# Interface mutations in a minibinder against a chemoreceptor zinc-binding domain

The binder covered a helical surface of the target, a chemoreceptor zinc-binding domain-containing protein from Alphaproteobacteria. This surface was rich in lysine and arginine, with a few hydrophobic and acidic side chains among them. All complexes described here were computer models, and the binding outcomes drawn from them were predictions rather than measurements.

Target sequence: MARIYPVTCKPIENRIHMMPDNNLVKQINDAIGAHGSWKIKLRTAINKGQSTQSVEDVRCDDKCAFGKWLHGSEIDPQTRNGVPYSVIKRLHAEFHICAADVLKRATSGDTSGAVELLEGDFSAKSEKLVRGLRKWKNESAVV

Starting binder, 63 residues: MKKLTKKELFKLAKEVFIQELLKENGLKESEKHIVEKEIEKGLKHYPDYFIYKMKEKGYELKQ

Modelled complex:
Amino acid sequence: MARIYPVTCKPIENRIHMMPDNNLVKQINDAIGAHGSWKIKLRTAINKGQSTQSVEDVRCDDKCAFGKWLHGSEIDPQTRNGVPYSVIKRLHAEFHICAADVLKRATSGDTSGAVELLEGDFSAKSEKLVRGLRKWKNESAVV
Amino acid sequence: MKKLTKKELFKLAKEVFIQELLKENGLKESEKHIVEKEIEKGLKHYPDYFIYKMKEKGYELKQ
């Protein structure tokens, strides 16, 4: 993936540390959709025995849109130092590792192992991440 | 902004997201079952996400 976060690496003029709760909620909701749909991506790869994404790229938790935002510079220090951020960062990394393991099995001929992991551990990690994201979103929306 | 009942909104959300996910994943209409089950699960367990996404698309719940 080409460089994404700093389309320009230049500071945004008049940036304030309290901007904006709507952006955080938007990023979390987009992440719920993106990571909730990964089961579809992995099942498609299993059915086809191939994928357009490499196992190593999927394993990296900083190449997806949410990962770029999560590891980027847009998150204010209070949020970055908070418990919800640290929990989501861990769950997101674990999600990517498991997704990569499913994909590796799917693209190396271990179809039954890929299905077992997809329906077992991957589904559990996906649900945990989505529940965590929803919790973080709800806590961030409280006035 | 179009205002829909909950039933109308969720029916439309299911139709819209099935087609978007088929397209995103290079899936044919005959492969719809791969997507449909996951969206039905999502609507059941995470309805607030779909309400939010449909609002982005110009639809909102009637009060």

In the starting model, the binder's first two helices and their connecting loop lay against target K39, I40, R43, T44 and K48. The next loop and the third helix covered target residues between N29 and G33 and between V130 and K137. All mutations were in the binder, and each variant was made from and compared with the current lead, meaning the best design up to that point.

## 1. I34M/E56V

With I34M/E56V introduced, the predicted affinity for the target fell. In helix 2, binder I34 had rested on target R43, whereas the longer methionine lay against target N47 and K48. E56V, in helix 3, removed a negative charge near target D30 but formed no lasting contact. That relief and a new salt bridge from binder E31 to target K48 apparently did not offset the cost of the pair.

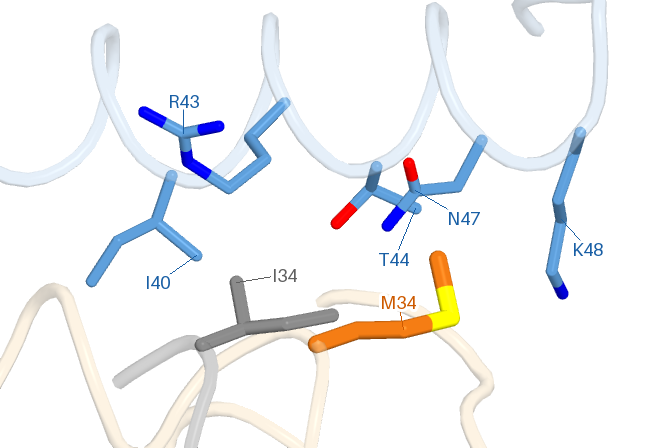
I34M near target I40, R43, T44, N47 and K48, with the old side chain in gray, the new one in orange and target residues in blue. Dashes in these pictures mark polar contacts in a single prediction; the text follows the consensus of the predictions, so the two can differ.

## 2. L21Y/D48Y/Y52N

The binder was altered by L21Y/D48Y/Y52N, and its predicted grip loosened greatly. Binder L21, in helix 1, had touched target I40. In helix 3, Y52 had touched target N29, and D48 had formed salt bridges with target R134 and K137. The variant could not be placed reliably on the target. Loss of the aspartate's charge was a plausible cause, though not an isolated one.

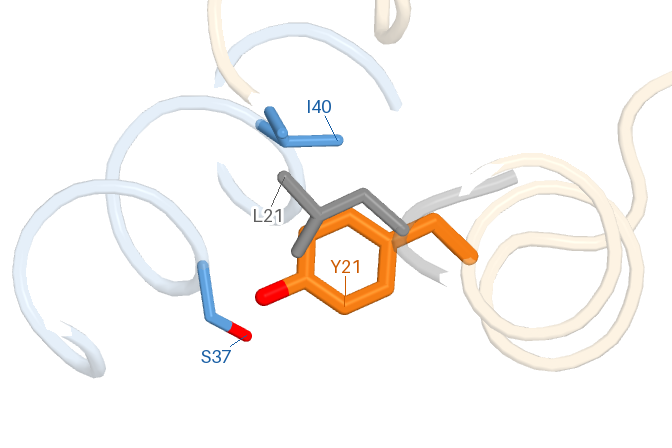
L21Y beside target S37 and I40.

## 3. L27V/E38V

Checked in silico, L27V/E38V looked like a major downgrade. Binder loop residue L27 had contacted target T44, while E38, in helix 2, had lain against target K39 and I40 and paired with the lysine's charge. The valines shortened both side chains and removed that charge. No dependable binding mode emerged, so their new contacts were unknown.

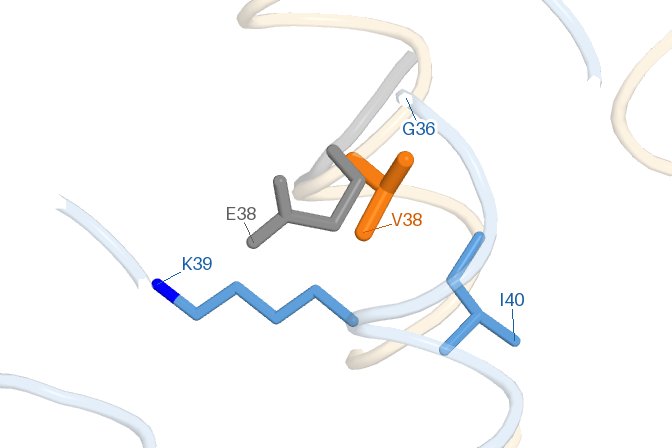
E38V with target G36, K39 and I40, the variant superimposed on the earlier design's pose.

## 4. E38W/D48Y

With E38W/D48Y in place, computed affinity dropped steeply. Bulky aromatic residues replaced the two acids that had formed salt bridges with target K39, R134 and K137, and the binder's position became uncertain. Either lost charge pairing or crowding could have been responsible.

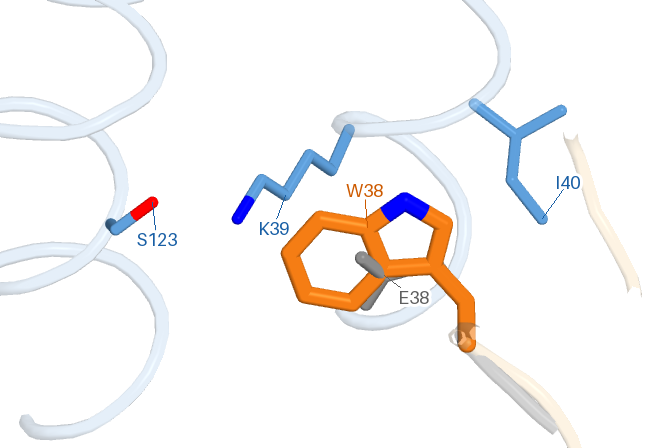
E38W with target K39, I40 and S123, the variant overlaid on the earlier design's pose.

## 5. L27R/I34F

The binder received L27R/I34F, and its modelled hold became much weaker. Binder L27 and I34 had supplied aliphatic contacts to target T44 and R43, respectively. The variant gave no trustworthy pose. An arginine may have been unwelcome near so many basic residues, or the phenyl ring may have fitted poorly.

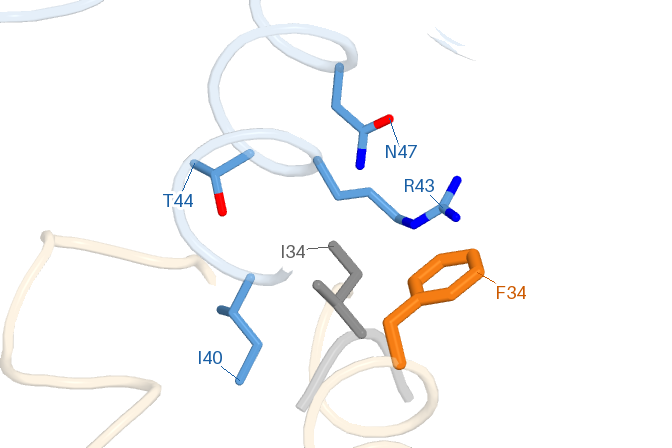
I34F with target I40, R43, T44 and N47, the variant placed in the earlier design's pose.

## 6. L21Q/E38I

In silico, L21Q/E38I looked like an upgrade. Binder Q21 kept the contact with target I40. Binder I38 still lay against target K39 and I40, giving up the salt bridge, and binder K41 no longer sat near the like charge of target K39. Isoleucine may have suited the nonpolar patch formed by target I40 and the hydrocarbon stem of K39, although the two mutations were not separated. This variant became the current lead.

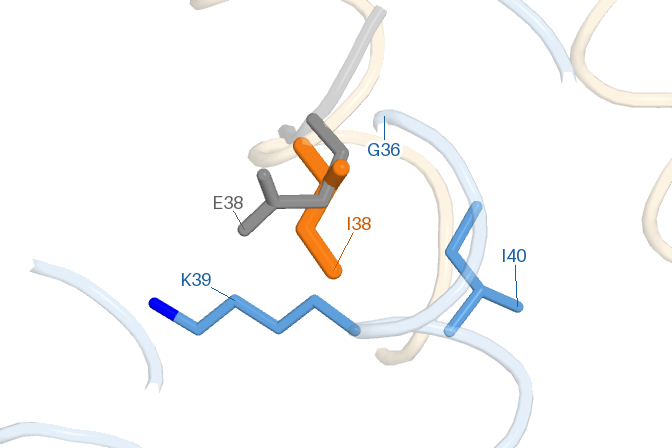
E38I beside target G36, K39 and I40.

## 7. G42A/H45L

With G42A/H45L introduced into helix 2, predicted affinity rose. Binder H45 had only grazed target R134, whereas L45 rested on target E127 and made a backbone hydrogen bond to R134. Binder I39 also gained contact with target I40, and binder Y46 with target I32. A42 made no steady contact, but alanine favors a helix more than glycine does and may have steadied this segment. Both mutations were carried forward.

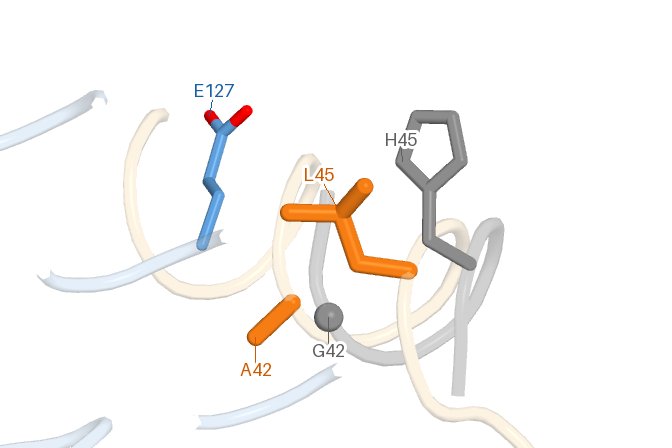
H45L and G42A shown with target E127.

## 8. D48L/Y49W

Helix 3 was altered by D48L/Y49W, which sharply loosened the predicted grip. Leucine lost the salt bridges to target R134 and K137 and offered no contact in exchange. Tryptophan stayed on target I32 and G33 and hydrogen-bonded to the backbone of N29. Binder L45 and Y46 also lost their contacts with target E127 and I32, suggesting that the disturbance spread beyond the mutated sites.

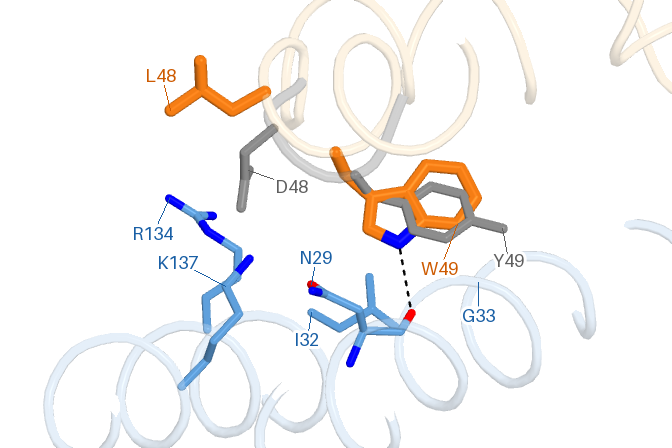
Y49W and D48L with target N29, I32, G33, R134 and K137.

## 9. K23W/L27V/D48E

Evaluated computationally, K23W/L27V/D48E appeared to be a severe downgrade. The binder adopted a different pose. Position 23 in helix 1, previously free of steady contacts, now set its tryptophan against a patch including target V83, P84, V87 and W136 and hydrogen-bonded to target K135 and E139. Binder V27 and E48 did not engage the target. The extensive new contact seemed to come at the expense of the original interface.

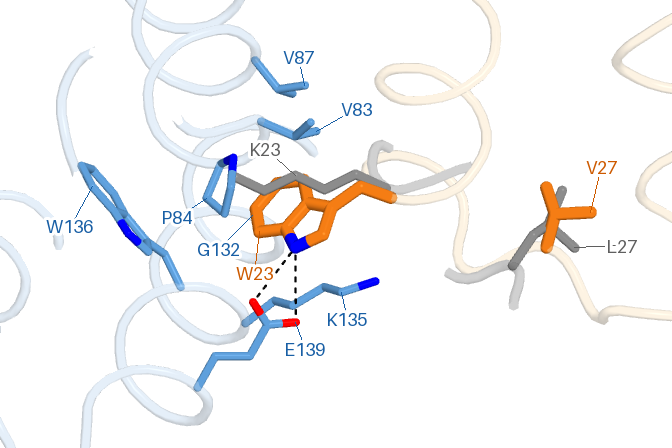
K23W and L27V with target V83, P84, V87, G132, K135, W136 and E139, the old binder superimposed on the new pose.

## 10. P47A/Y52K

With P47A/Y52K introduced, modelled affinity fell substantially. Binder A47 lost the proline's marginal contact with target R134, and K52 only brushed target N29, on which the tyrosine had rested. Binder L45 lost its interactions with target E127 and R134, and binder Y46 left target I32. Proline at the start of helix 3 may have helped to position these neighbors.

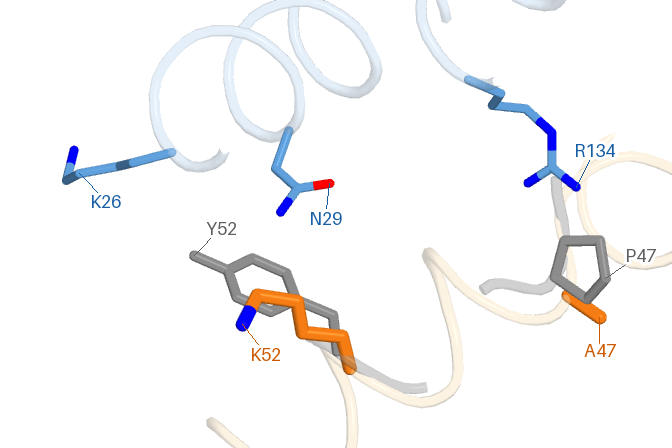
Y52K and P47A with target K26, N29 and R134.

## 11. Y46I/Y52S

The binder was changed by Y46I/Y52S, and its expected grip weakened. Binder loop residue Y46 had spanned target I32, V130 and R134, but isoleucine reached only I32. S52 exchanged ring packing for a hydrogen bond to target N29, and the backbone hydrogen bond from binder L45 to target R134 disappeared. The new polar contact apparently did not repay these losses.

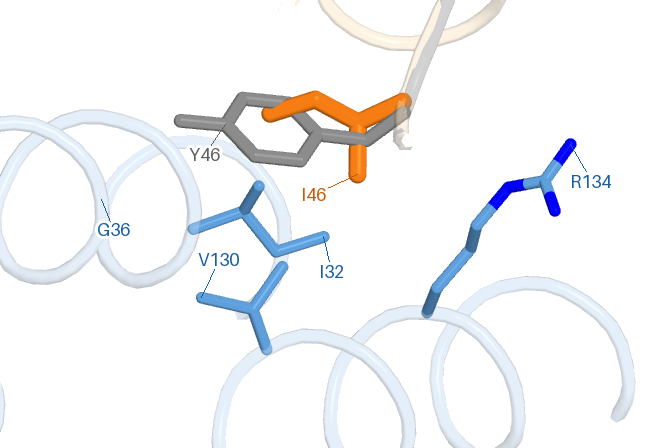
Y46I among target I32, G36, V130 and R134.

## 12. V16I/K41R/Y46A

Checked in silico, V16I/K41R/Y46A looked like an improvement. Binder position 16, in helix 1, made no steady contact before or after. R41, in helix 2, kept the salt bridge to target E127 that lysine made in the current lead, though it approached the like charge of target R131. A46 touched only target R134, but binder L45 gained packing against target V130 and R131. Removing the ring may have let the leucine settle more closely. All three mutations passed into the current lead.

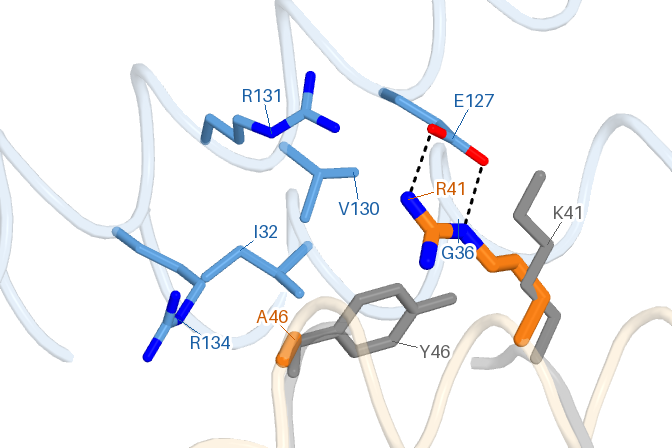
Y46A and K41R with target I32, G36, E127, V130, R131 and R134.

## 13. L45W/A46W

With L45W/A46W in place, predicted affinity declined sharply. Binder W46 reached target G36, V130 and R134, but W45 merely skimmed target R131 and R134, losing the leucine's packing and backbone hydrogen bond. Binder D48 also ceased to pack against target R134. Adjacent tryptophans were probably too bulky to sit well here.

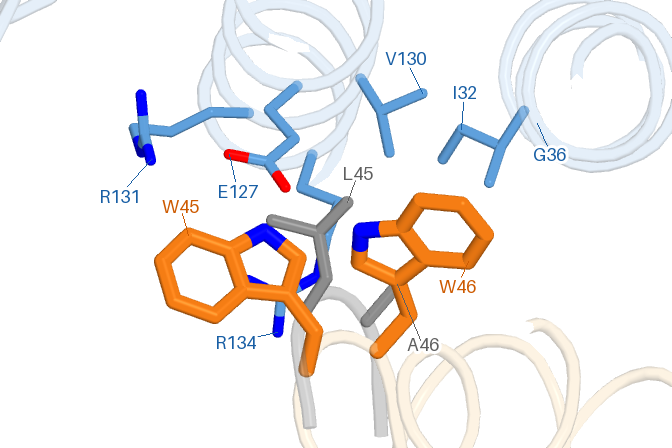
L45W and A46W with target I32, G36, E127, V130, R131 and R134.

## 14. I38E/L45D/D48Y

The binder was altered by I38E/L45D/D48Y, and its computed hold slackened greatly. Acids replaced the aliphatic side chains that had covered target K39 and I40 and target E127, V130 and R131, while the acid paired with target R134 and K137 was removed. No reliable pose remained, and the loss could not be assigned to any one mutation.

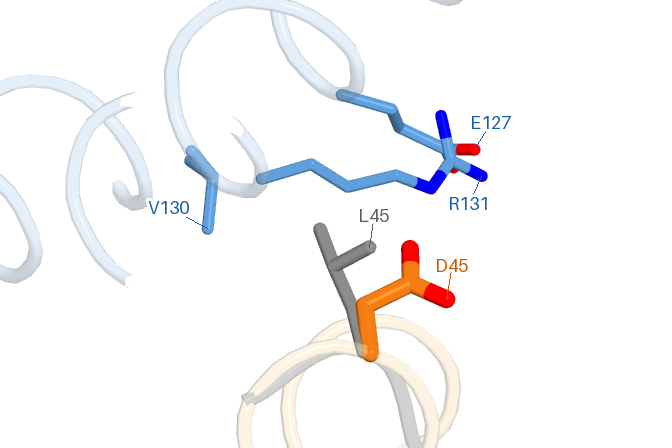
L45D with target E127, V130 and R131, the variant overlaid on the earlier design's pose.

## 15. I38E/R41K/L45E

In the models, I38E/R41K/L45E amounted to a large downgrade. Binder E38 formed salt bridges with target K39 and R43. However, binder K41 lost the pairing with target E127 and sat near target K39, while E45 retained only the backbone hydrogen bond to target R134. Added negative charge thus seemed a poor substitute for leucine's packing, even on a basic surface.

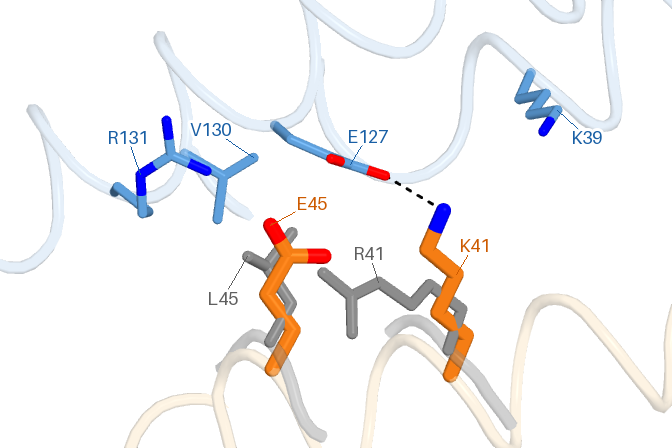
L45E and R41K with target K39, E127, V130 and R131.

## 16. N25Y/I34T

With N25Y/I34T introduced, expected affinity fell. In helix 1, binder Y25 kept the asparagine's contact with target I40 and added target K41. The smaller, more polar T34 scarcely reached target R43, and binder I39 came away from target I40. Lost packing along helix 2 may have outweighed the tyrosine's longer reach.

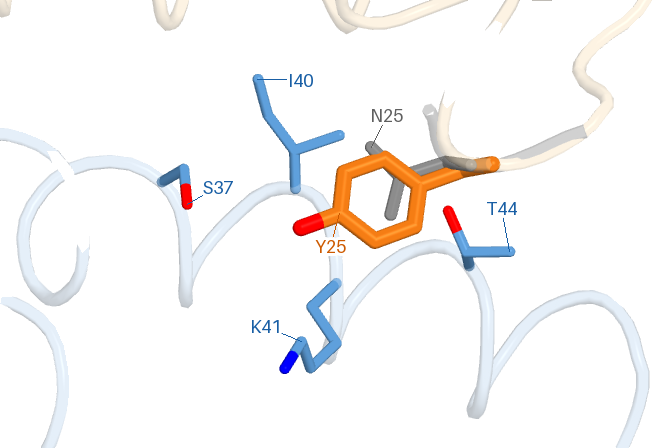
N25Y beside target S37, I40, K41 and T44.

## 17. L27V/I38S/I39F

The binder received L27V/I38S/I39F, and its predicted grip became far looser. Binder position 27, by now only marginally in contact with target I40 and T44, remained so. S38 kept target I40 but lost K39, and F39 lost the isoleucine's contact with target I40. Although binder F17 reached target I40, binder R41 lost its salt bridge to target E127, consistent with poorer seating of helix 2.

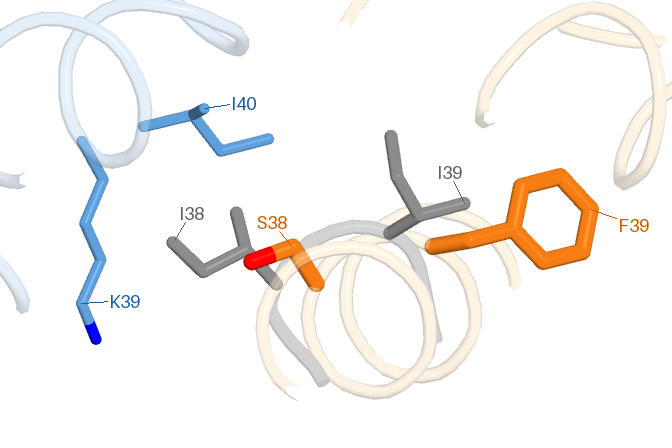
I38S and I39F with target K39 and I40.

## 18. N25D/L27V

Assessed in silico, N25D/L27V looked like a downgrade. Binder D25 traded contact with target I40 for a salt bridge to target K48, and binder I39 also lost target I40. V27, like the leucine, only grazed target I40 and T44. The new charge pair may have been worth less than the packing it displaced.

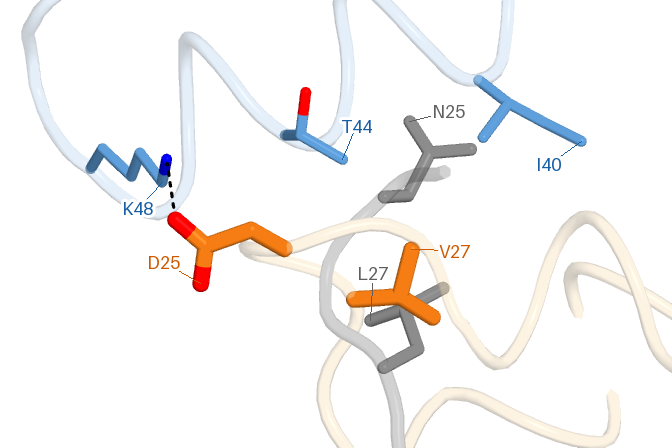
N25D and L27V with target I40, T44 and K48, the old binder overlaid on the new pose.

## The final design and the target's preferences

The best design was variant 12, which carried V16I/L21Q/E38I/K41R/G42A/H45L/Y46A relative to the start. It was predicted to bind far better than the starting binder, and its interface was modelled with confidence.

Final sequence: MKKLTKKELFKLAKEIFIQEQLKENGLKESEKHIVEKIIERALKLAPDYFIYKMKEKGYELKQ

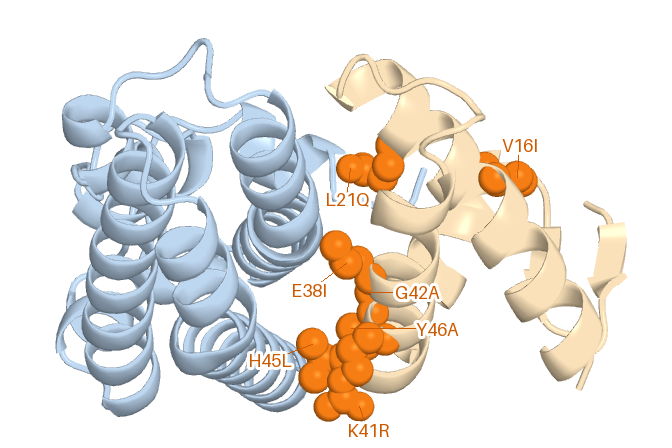
The whole final complex, with the target in pale blue, the binder in pale orange and side chains that differ from the start as orange spheres.

Because every variant combined mutations, the preferences of single positions remained inferences. The predictions favored aliphatic packing on two patches. Target K39, I40 and R43 were covered by binder I34, V35, I38 and I39, with the neutral polar Q21 and N25 also touching target I40. Target E127, V130, R131 and R134 were best served by leucine at binder position 45 beside a small alanine at 46. The favored charges had specific partners: binder R41 with target E127, and binder D48 with target R134 and K137. Tyrosines at binder positions 49 and 52 covered target N29, I32 and G33.

The predictions disfavored every variant that replaced binder L27, I34, P47, D48, Y49 or Y52, as well as those with acids at 45, paired tryptophans at 45 and 46, or serine and phenylalanine at 38 and 39. Overall, they favored keeping binder D48 and medium-sized hydrophobic side chains on both patches over adding bulk or extra salt bridges at the cost of that packing.